Target, the [ribosomal protein bS18]-alanine N-acetyltransferase from Sutterellaceae: MQFRSMVPTDLPTVAALSKAADPFGWTLRNFQDAIASGYLMTLVCDDVGAIVGYSVVMQVFDEAELLEIAVDPAYQGRGYGKALLAHTLELTKRRAALKMHLEVRVGNSRARAMYEKAGFVQVGLRKGYYPCDTGREDAVLMCLDRSAD

Starting design, a 71-residue minibinder: MIERKVIYADDLDELERKVEEYLRGLGADEPFSPEERHQEVEAPDKRVYIEVNELPYGYGYKASLYIVELD

Here is the predicted structure of the unmutated complex.
Amino acid sequence: MQFRSMVPTDLPTVAALSKAADPFGWTLRNFQDAIASGYLMTLVCDDVGAIVGYSVVMQVFDEAELLEIAVDPAYQGRGYGKALLAHTLELTKRRAALKMHLEVRVGNSRARAMYEKAGFVQVGLRKGYYPCDTGREDAVLMCLDRSAD
Amino acid sequence: MIERKVIYADDLDELERKVEEYLRGLGADEPFSPEERHQEVEAPDKRVYIEVNELPYGYGYKASLYIVELD
Repeated sequence: MQFRSMVPTDLPTVAALSKAADPFGWTLRNFQDAIASGYLMTLVCDDVGAIVGYSVVMQVFDEAELLEIAVDPAYQGRGYGKALLAHTLELTKRRAALKMHLEVRVGNSRARAMYEKAGFVQVGLRKGYYPCDTGREDAVLMCLDRSAD
Repeated sequence: MIERKVIYADDLDELERKVEEYLRGLGADEPFSPEERHQEVEAPDKRVYIEVNELPYGYGYKASLYIVELD
């Protein structure tokens, strides 16, 4: 698998991937705004260069927020998500981030387990944060704190 | 040291009201423009960096405030 920075010509593919992974995910406009703002936009690709997943991070000084991370449903269960998270955390570490924050659906047990294994801990709960088919779903707020490393 | 505050709202008017109330509590006099993704607001002995993100599918907005002590 290969990692590279997202560029504007990638955005239609990334938006389609986001919609396939989560019907309530980011729109093309959301990606356009993020890339124009200079956010850290990373792709993971397969061995032939096909886009398999992406992450979006906003970093302000030593604080980072993982705004989005997704893997193409057809490629899930192959370690791409774990590898993308590890690469994203290393990228922010090289940029001197001491903390990484994220929100995750309370019911997304696979993602929460992945985050916990990477050292994230729950620091809060946001009621009714995410849309879902039956209304709204709570978000678990998680933080990875590297200030002691 | 950086303090982080996150403010959630269902629309831009609510975001503006909540963020301005918080900033006023810090002693800031500058207006907050919820349509701007990035802005900086000065307060006594502090600078506040603000990043606004639209939640997916029109579900609302999040303002991430990073409060930096000056000195």

The site lay across several target strands and the loops and helix beside them. It comprised a hydrophobic patch (M58, V60, F61), an acidic cluster (E63, E65, E68, E103), two flanking loops (D22 to W26 and Y129 to R136), and a rim formed by N30, D33, S37 and Y39. The binder met it with its first, third and fourth strands, the loop joining the last two, and another loop carrying R37.

All structures and outcomes were computed, so each verdict came from a prediction and not from an assay. Each variant was made from the incumbent, the best design at that point, and compared with it.

## Variant 1: I2M

I2M replaced an isoleucine on the binder's first strand that rested against target F61. The model suggested that the edit had little effect on recognition of the target, and it was not kept. Methionine still met F61 and also reached target E63, while binder R37 lost its hydrogen bond to target S37. Either hydrophobic side chain apparently covered F61 adequately.

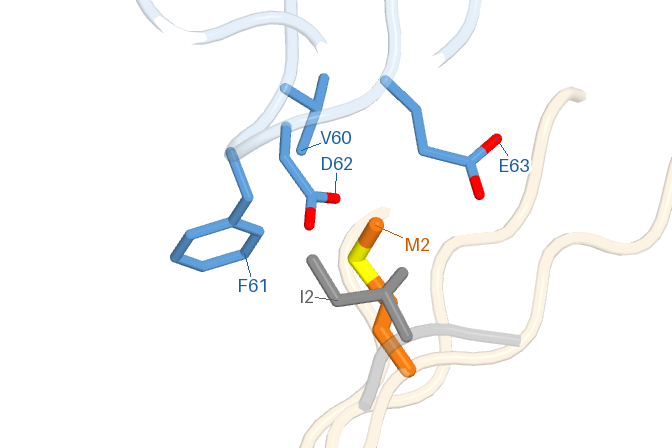
Binder edit I2M beside target V60, F61, D62 and E63, with the old side chain in gray, the new one in orange and target residues in blue. In every panel, a dashed line is a polar contact in that particular model; only those that persist from model to model count as bonds in the text.

## Variant 2: Y66K

Y66K replaced a fourth-strand tyrosine that lay against target V60 and E63 and hydrogen-bonded to E65. Swapped into the incumbent, it impaired predicted binding and was dropped. The variant could not be placed reliably on the target. Despite the nearby acids, a flexible, charged lysine was probably a poor substitute for a ring against V60.

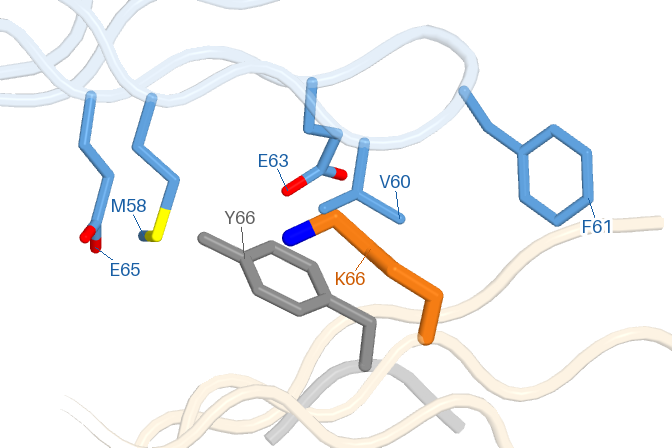
Binder edit Y66K with target M58, V60, F61, E63 and E65.

## Variant 3: Y59V

Y59V shortened a fourth-strand residue that leaned on target Y130 and P131. The computed verdict was essentially unchanged binding, so the incumbent stayed. Valine only grazed target R136, and binder E51 gained contact with target V60. The tyrosine's contacts therefore seemed to contribute little.

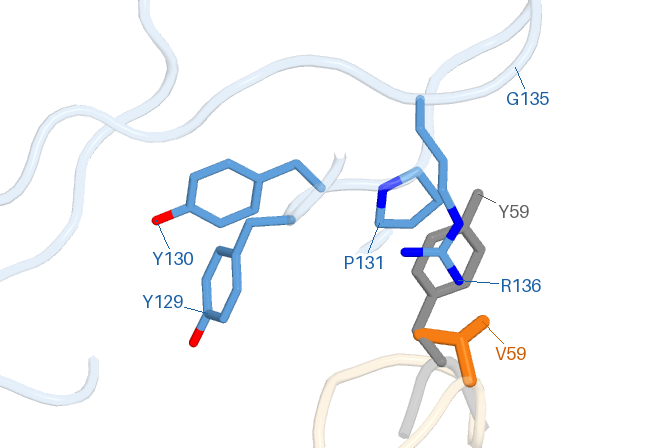
Binder edit Y59V near target Y129, Y130, P131 and R136.

## Variant 4: Y66F

Y66F removed the hydroxyl that bonded to target E65, leaving the ring that met V60 and E63. In the prediction the change seemed to help, and it was carried forward. Phenylalanine kept both ring contacts and added target M58, while binder N53 gained a hydrogen bond to target Y39. Read alongside Y66K, this suggested that the position needed a hydrophobic ring more than a polar group.

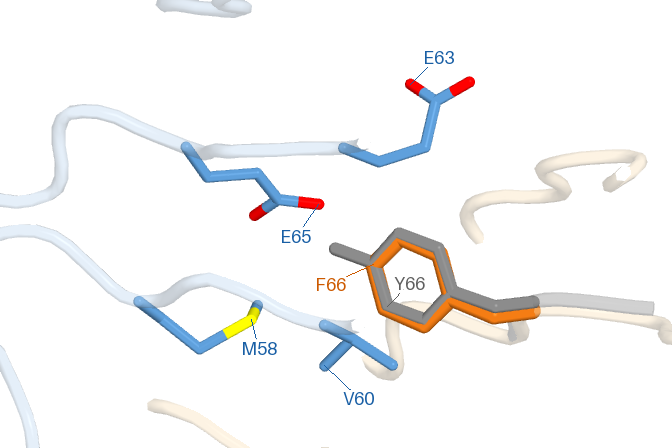
Binder edit Y66F among target M58, V60, E63 and E65.

## Variant 5: R37Y and Y59L

R37Y replaced the loop arginine that lay against target D33 and Y39 and hydrogen-bonded to S37 and Y39. Y59L changed a residue with no persistent target contact in this incumbent. The pair weakened predicted binding and was discarded. No dependable pose emerged. Losing the arginine's contacts on the rim was a plausible cause, although neither edit was tested alone.

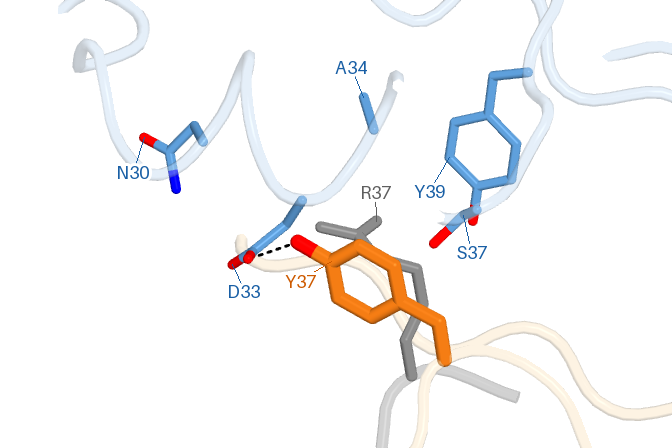
Binder edit R37Y with target N30, D33, A34, S37 and Y39.

## Variant 6: Y57K and G58A

Y57K and G58A altered the loop between the binder's third and fourth strands, where Y57 only brushed target D22 and F24 and G58 had no lasting contact. Together they seemed to help modelled binding greatly, and both were kept.

K57 formed salt bridges with target D22 and E68 and lay against D22, F24 and Y130, while A58 met target Y129. Lysine probably suited this spot by offering a charged tip to the acids and a hydrocarbon stem to the rings. Alanine may also have stiffened the loop, but the two contributions could not be separated.

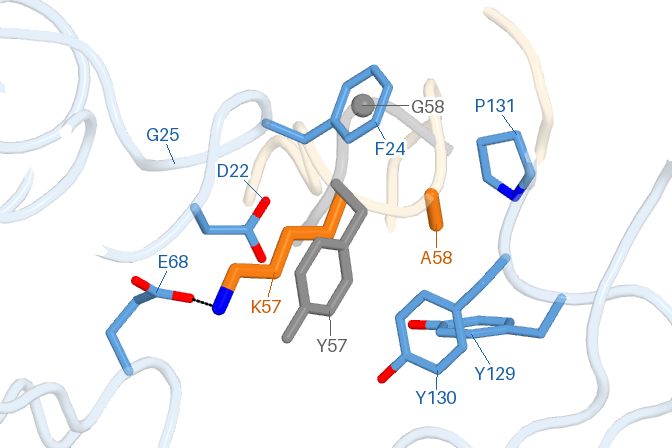
Binder edits Y57K and G58A with target D22, F24, E68, Y129 and Y130.

## Variant 7: K62R

K62R replaced the fourth-strand lysine that formed salt bridges with target E65 and E103. The model suggested that this hindered recognition, so lysine stayed. Arginine kept both bridges, while binder R37 gained a salt bridge to target D33 and stopped packing against Y39. These contacts did not clearly explain the decline.

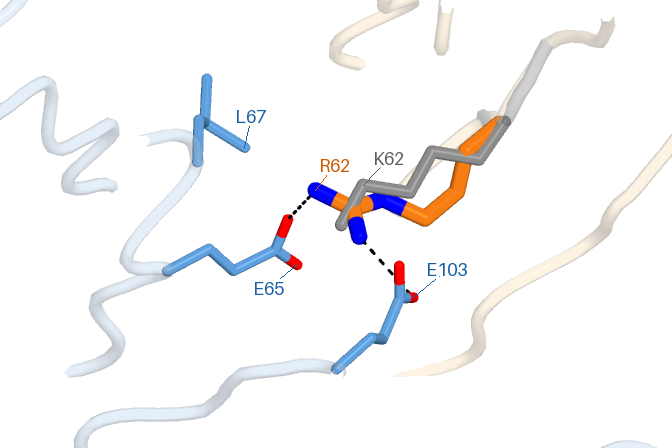
Binder edit K62R beside target E65, L67 and E103.

## Variant 8: N53R

N53R replaced a third-strand asparagine that hydrogen-bonded to target Y39. Placed in the incumbent, it impaired predicted binding and was rejected. Arginine lay against target L67 instead. Binder P56 and K57 gained contacts, but R37 lost its packing against target D33 and Y39, and binder E54 lost a hydrogen bond to target N30. The longer side chain may have unsettled the fit along the rim.

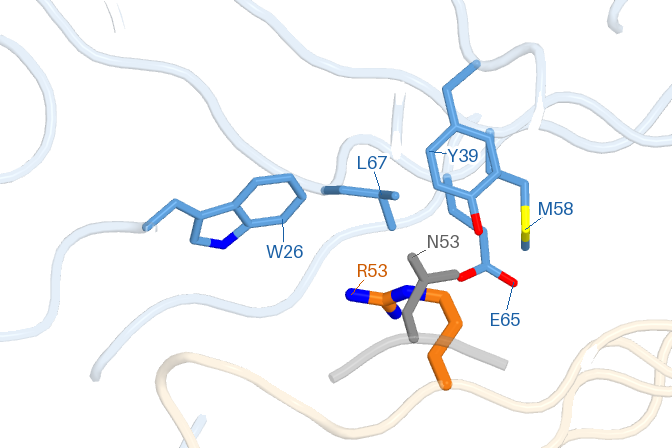
Binder edit N53R with target W26, Y39, M58, E65 and L67.

## Variant 9: K62D

K62D reversed the charge of the binder residue paired with target E65 and E103. The computed verdict was sharply reduced binding, and the edit was dropped. The pose was too uncertain to read, but a carboxylate facing these glutamates would be expected to turn attraction into repulsion.

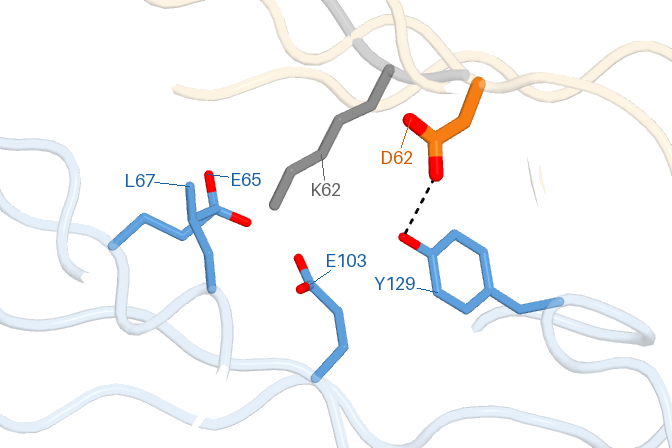
Binder edit K62D near target E65, L67, E103 and Y129.

## Variant 10: S64A and F66L

On the fourth strand, S64A removed a hydroxyl bonded to target E65, and F66L removed the ring covering target M58, V60 and E63. The combination seemed to hurt badly in the prediction and was not kept. Alanine only skimmed M58 and E65, and leucine held V60 and E63 but lost M58. The missing hydrogen bond, the smaller hydrophobic surface or both could have been responsible.

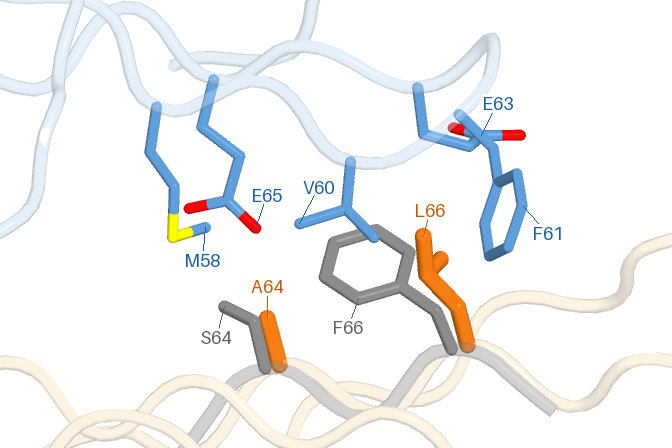
Binder edits S64A and F66L with target M58, V60, F61, E63 and E65.

## Variant 11: K62E

K62E put glutamate in place of the lysine bridging target E65 and E103. It greatly weakened predicted binding, and the incumbent stood. No trustworthy pose was found. Since acids of both lengths fared similarly, charge was a likelier problem than reach.

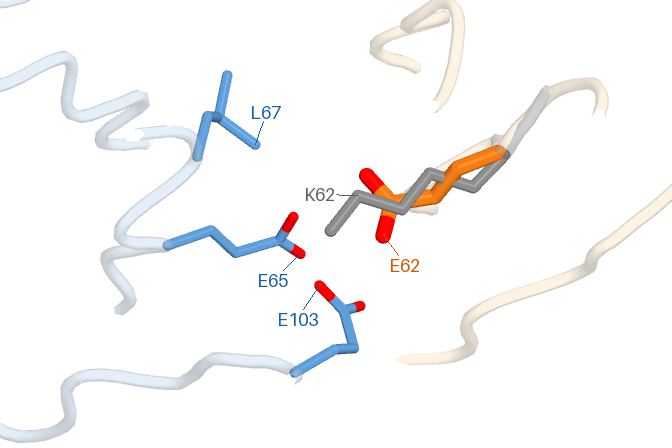
Binder edit K62E, laid onto the earlier design's pose, with target E65, L67 and E103.

## Variant 12: R4S and Y59M

R4S shortened a first-strand arginine that lay along target E63, E65 and H101, with a salt bridge to E65 and a hydrogen bond to H101. Y59M replaced a ring that now touched target F24 and P131. The pair seemed to hurt modelled binding severely and was discarded. The binder's placement was uncertain. Removing a positive charge from the acidic cluster was a reasonable suspect, though methionine could not be cleared.

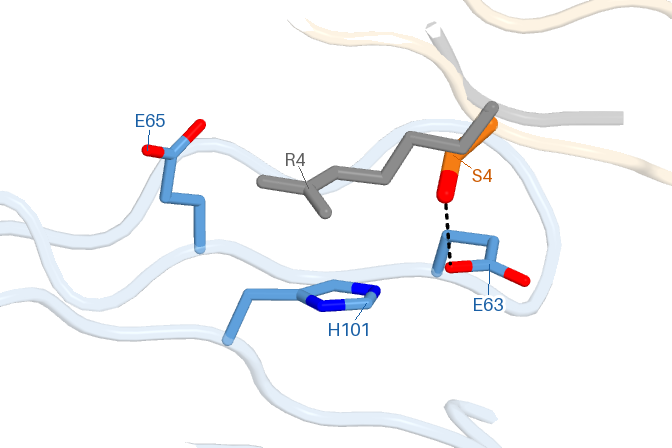
Binder edit R4S beside target E63, E65 and H101.

## Variant 13: V6L and Y8H

V6L and Y8H changed the first strand, where V6 scarcely reached target E65, and Y8 hydrogen-bonded to target E103 and rested on R126 and Y129. The model suggested that they strongly hindered recognition, so neither was kept.

L6 reached target L141, and H8 retained R126 and Y129 but lost the bond to E103. Binder R4 gained a salt bridge to E103 while losing its contact with target E63 and its bond to H101. Histidine's shorter reach or crowding by leucine might have disturbed this polar network.

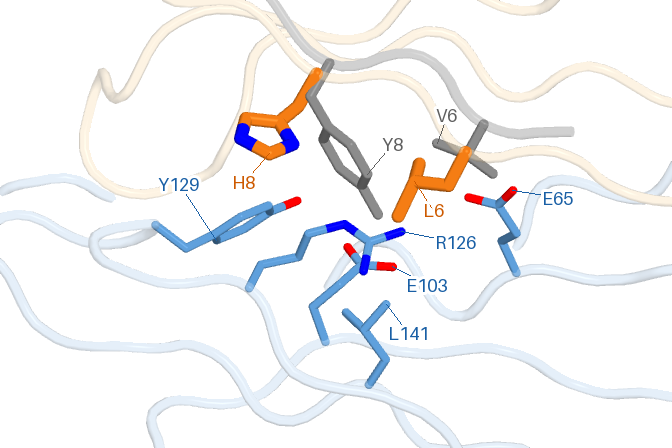
Binder edits V6L and Y8H with target E65, E103, R126, Y129 and L141.

## Variant 14: R4L and R37I

R4L and R37I put hydrophobic side chains in place of two arginines, the first engaging target E63, E65 and H101 and the second target D33, S37 and Y39. Swapped into the incumbent, they heavily impaired predicted binding and were dropped. There was no reliable pose to inspect. Neither new side chain could form salt bridges or hydrogen bonds, which probably mattered, but each edit's share was unknown.

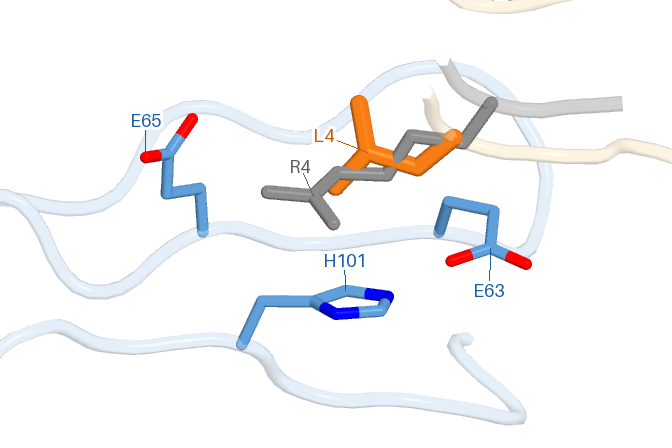
Binder edit R4L near target E63, E65 and H101.

## Variant 15: I2E and A58S

I2E and A58S introduced polar groups where the binder touched target F61 and Y129, respectively. The verdict was much poorer predicted binding, and the incumbent remained. The complex could not be modelled with confidence. A charge against F61 may have been costly, as may a hydroxyl against Y129.

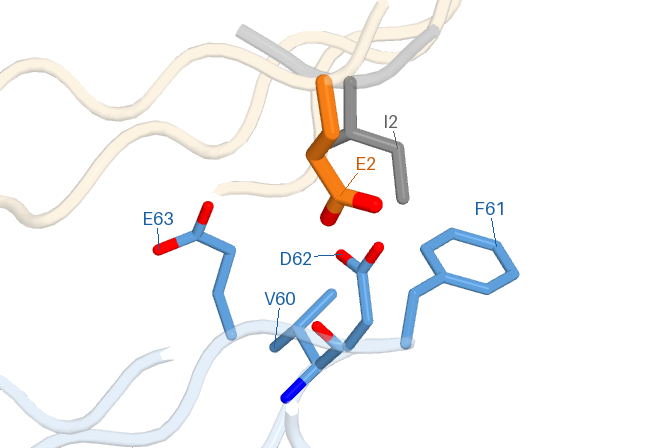
Binder edit I2E with target V60, F61, D62 and E63.

## Variant 16: E51D and A58R

E51D shortened a third-strand glutamate that hydrogen-bonded to target Y39 and lay over M58 and V60, while A58R enlarged the binder residue against target Y129. In the model the pair seemed to hurt a great deal, and it was rejected.

D51 kept the bond and packed against target Y39, M58 and L67, but binder R58 found no stable partner. The pose shifted, rearranging binder R4's contacts and breaking the bond from Y8 to target E103. Arginine may have been too bulky for the loop's position, although the shorter acid could also have moved the binder.

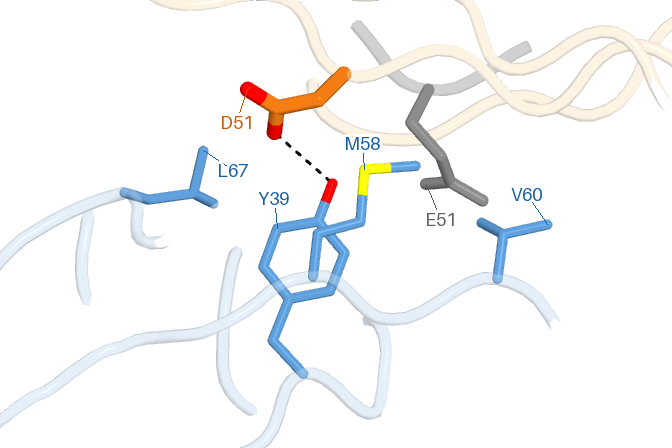
Binder edit E51D among target Y39, M58, V60 and L67.

## Variant 17: E51H and L55Q

E51H replaced the same glutamate beside target Y39, M58 and V60, and L55Q replaced a third-strand leucine resting on target Y129. Together they strengthened predicted binding and were carried forward.

Histidine preserved the glutamate's contacts, and glutamine hydrogen-bonded to Y129. Binder H38 gained contact with target S37, while binder R37 gave up Y39 and formed a salt bridge to target D33. The gain may have come from the new polar contacts or from removing a negative charge near an acidic surface, but neither edit was isolated.

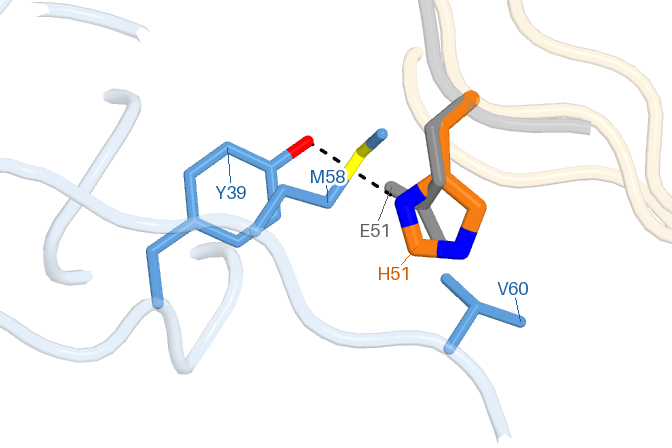
Binder edit E51H beside target Y39, M58 and V60.

## Variant 18: R37L and N53Q

R37L replaced the arginine bonded to target D33 and S37, and N53Q lengthened the amide that touched and hydrogen-bonded to target Y39. The pair seemed to hurt modelled binding and was not kept. Leucine had no persistent contact, and glutamine only brushed target Y39, M58, E65 and L67. Among other shifts, binder E54 lost its bond to target N30. Fewer polar links to the rim probably accounted for the decline.

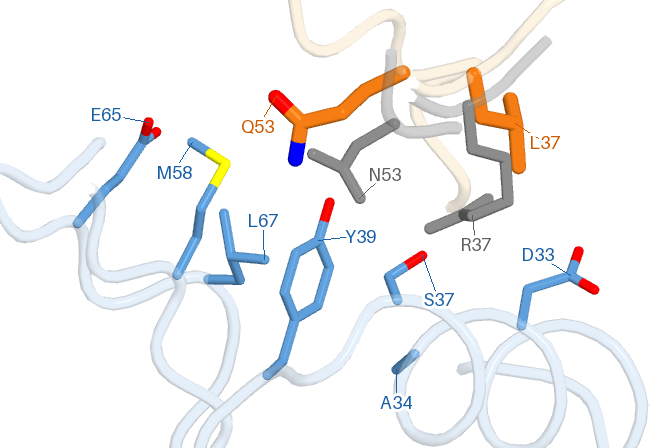
Binder edits R37L and N53Q with target D33, S37, Y39, M58, E65 and L67.

## The resulting design

The best design overall was variant 17: MIERKVIYADDLDELERKVEEYLRGLGADEPFSPEERHQEVEAPDKRVYIHVNEQPKAYGYKASLFIVELD

It carried E51H, L55Q, Y57K, G58A and Y66F. Its predicted binding was far better than that of the starting design, and its interface was modelled with confidence.

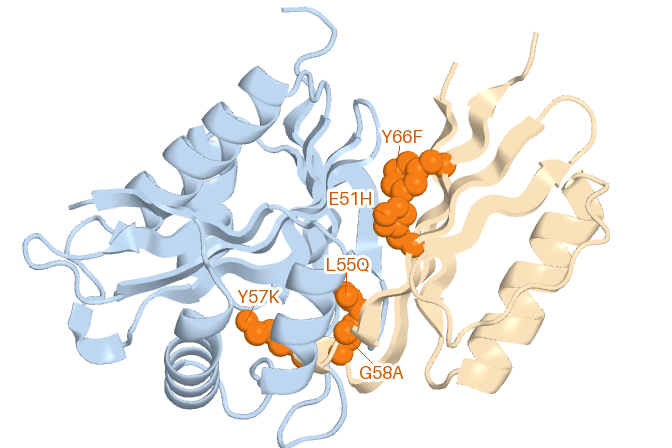
The whole final complex, with the target in pale blue, the binder in pale orange and side chains that differ from the start as orange spheres.

## What the target favored

The predictions favored positive binder side chains facing the target's acids: R4 at E65, K62 between E65 and E103, and K57 between D22 and E68. The evidence was cleanest at binder position 62, where lysine beat arginine and both acids did far worse. Binder Y8 and S64 added hydrogen bonds to the same cluster, although they, like R4 and K57, were tested only in paired edits.

Over the target's hydrophobic patch, the predictions favored phenylalanine at binder position 66, ahead of tyrosine and lysine. Binder I2, Y49 and V68 covered target F61, with methionine tolerated at position 2 and the other two untested. The best design met target Y129 with a small A58 and a polar Q55, and held the rim through hydrogen bonds from R37, H38, H51, N53 and E54. Binder position 59 accepted valine in the starting design.

The predictions argued against an acid at binder position 62, lysine at 66 and longer side chains at 53. On the less certain evidence of paired edits, they also disfavored removing R4 or R37, losing the hydroxyls of Y8 or S64, shrinking F66, and placing an acid at position 2 or a larger residue at 58.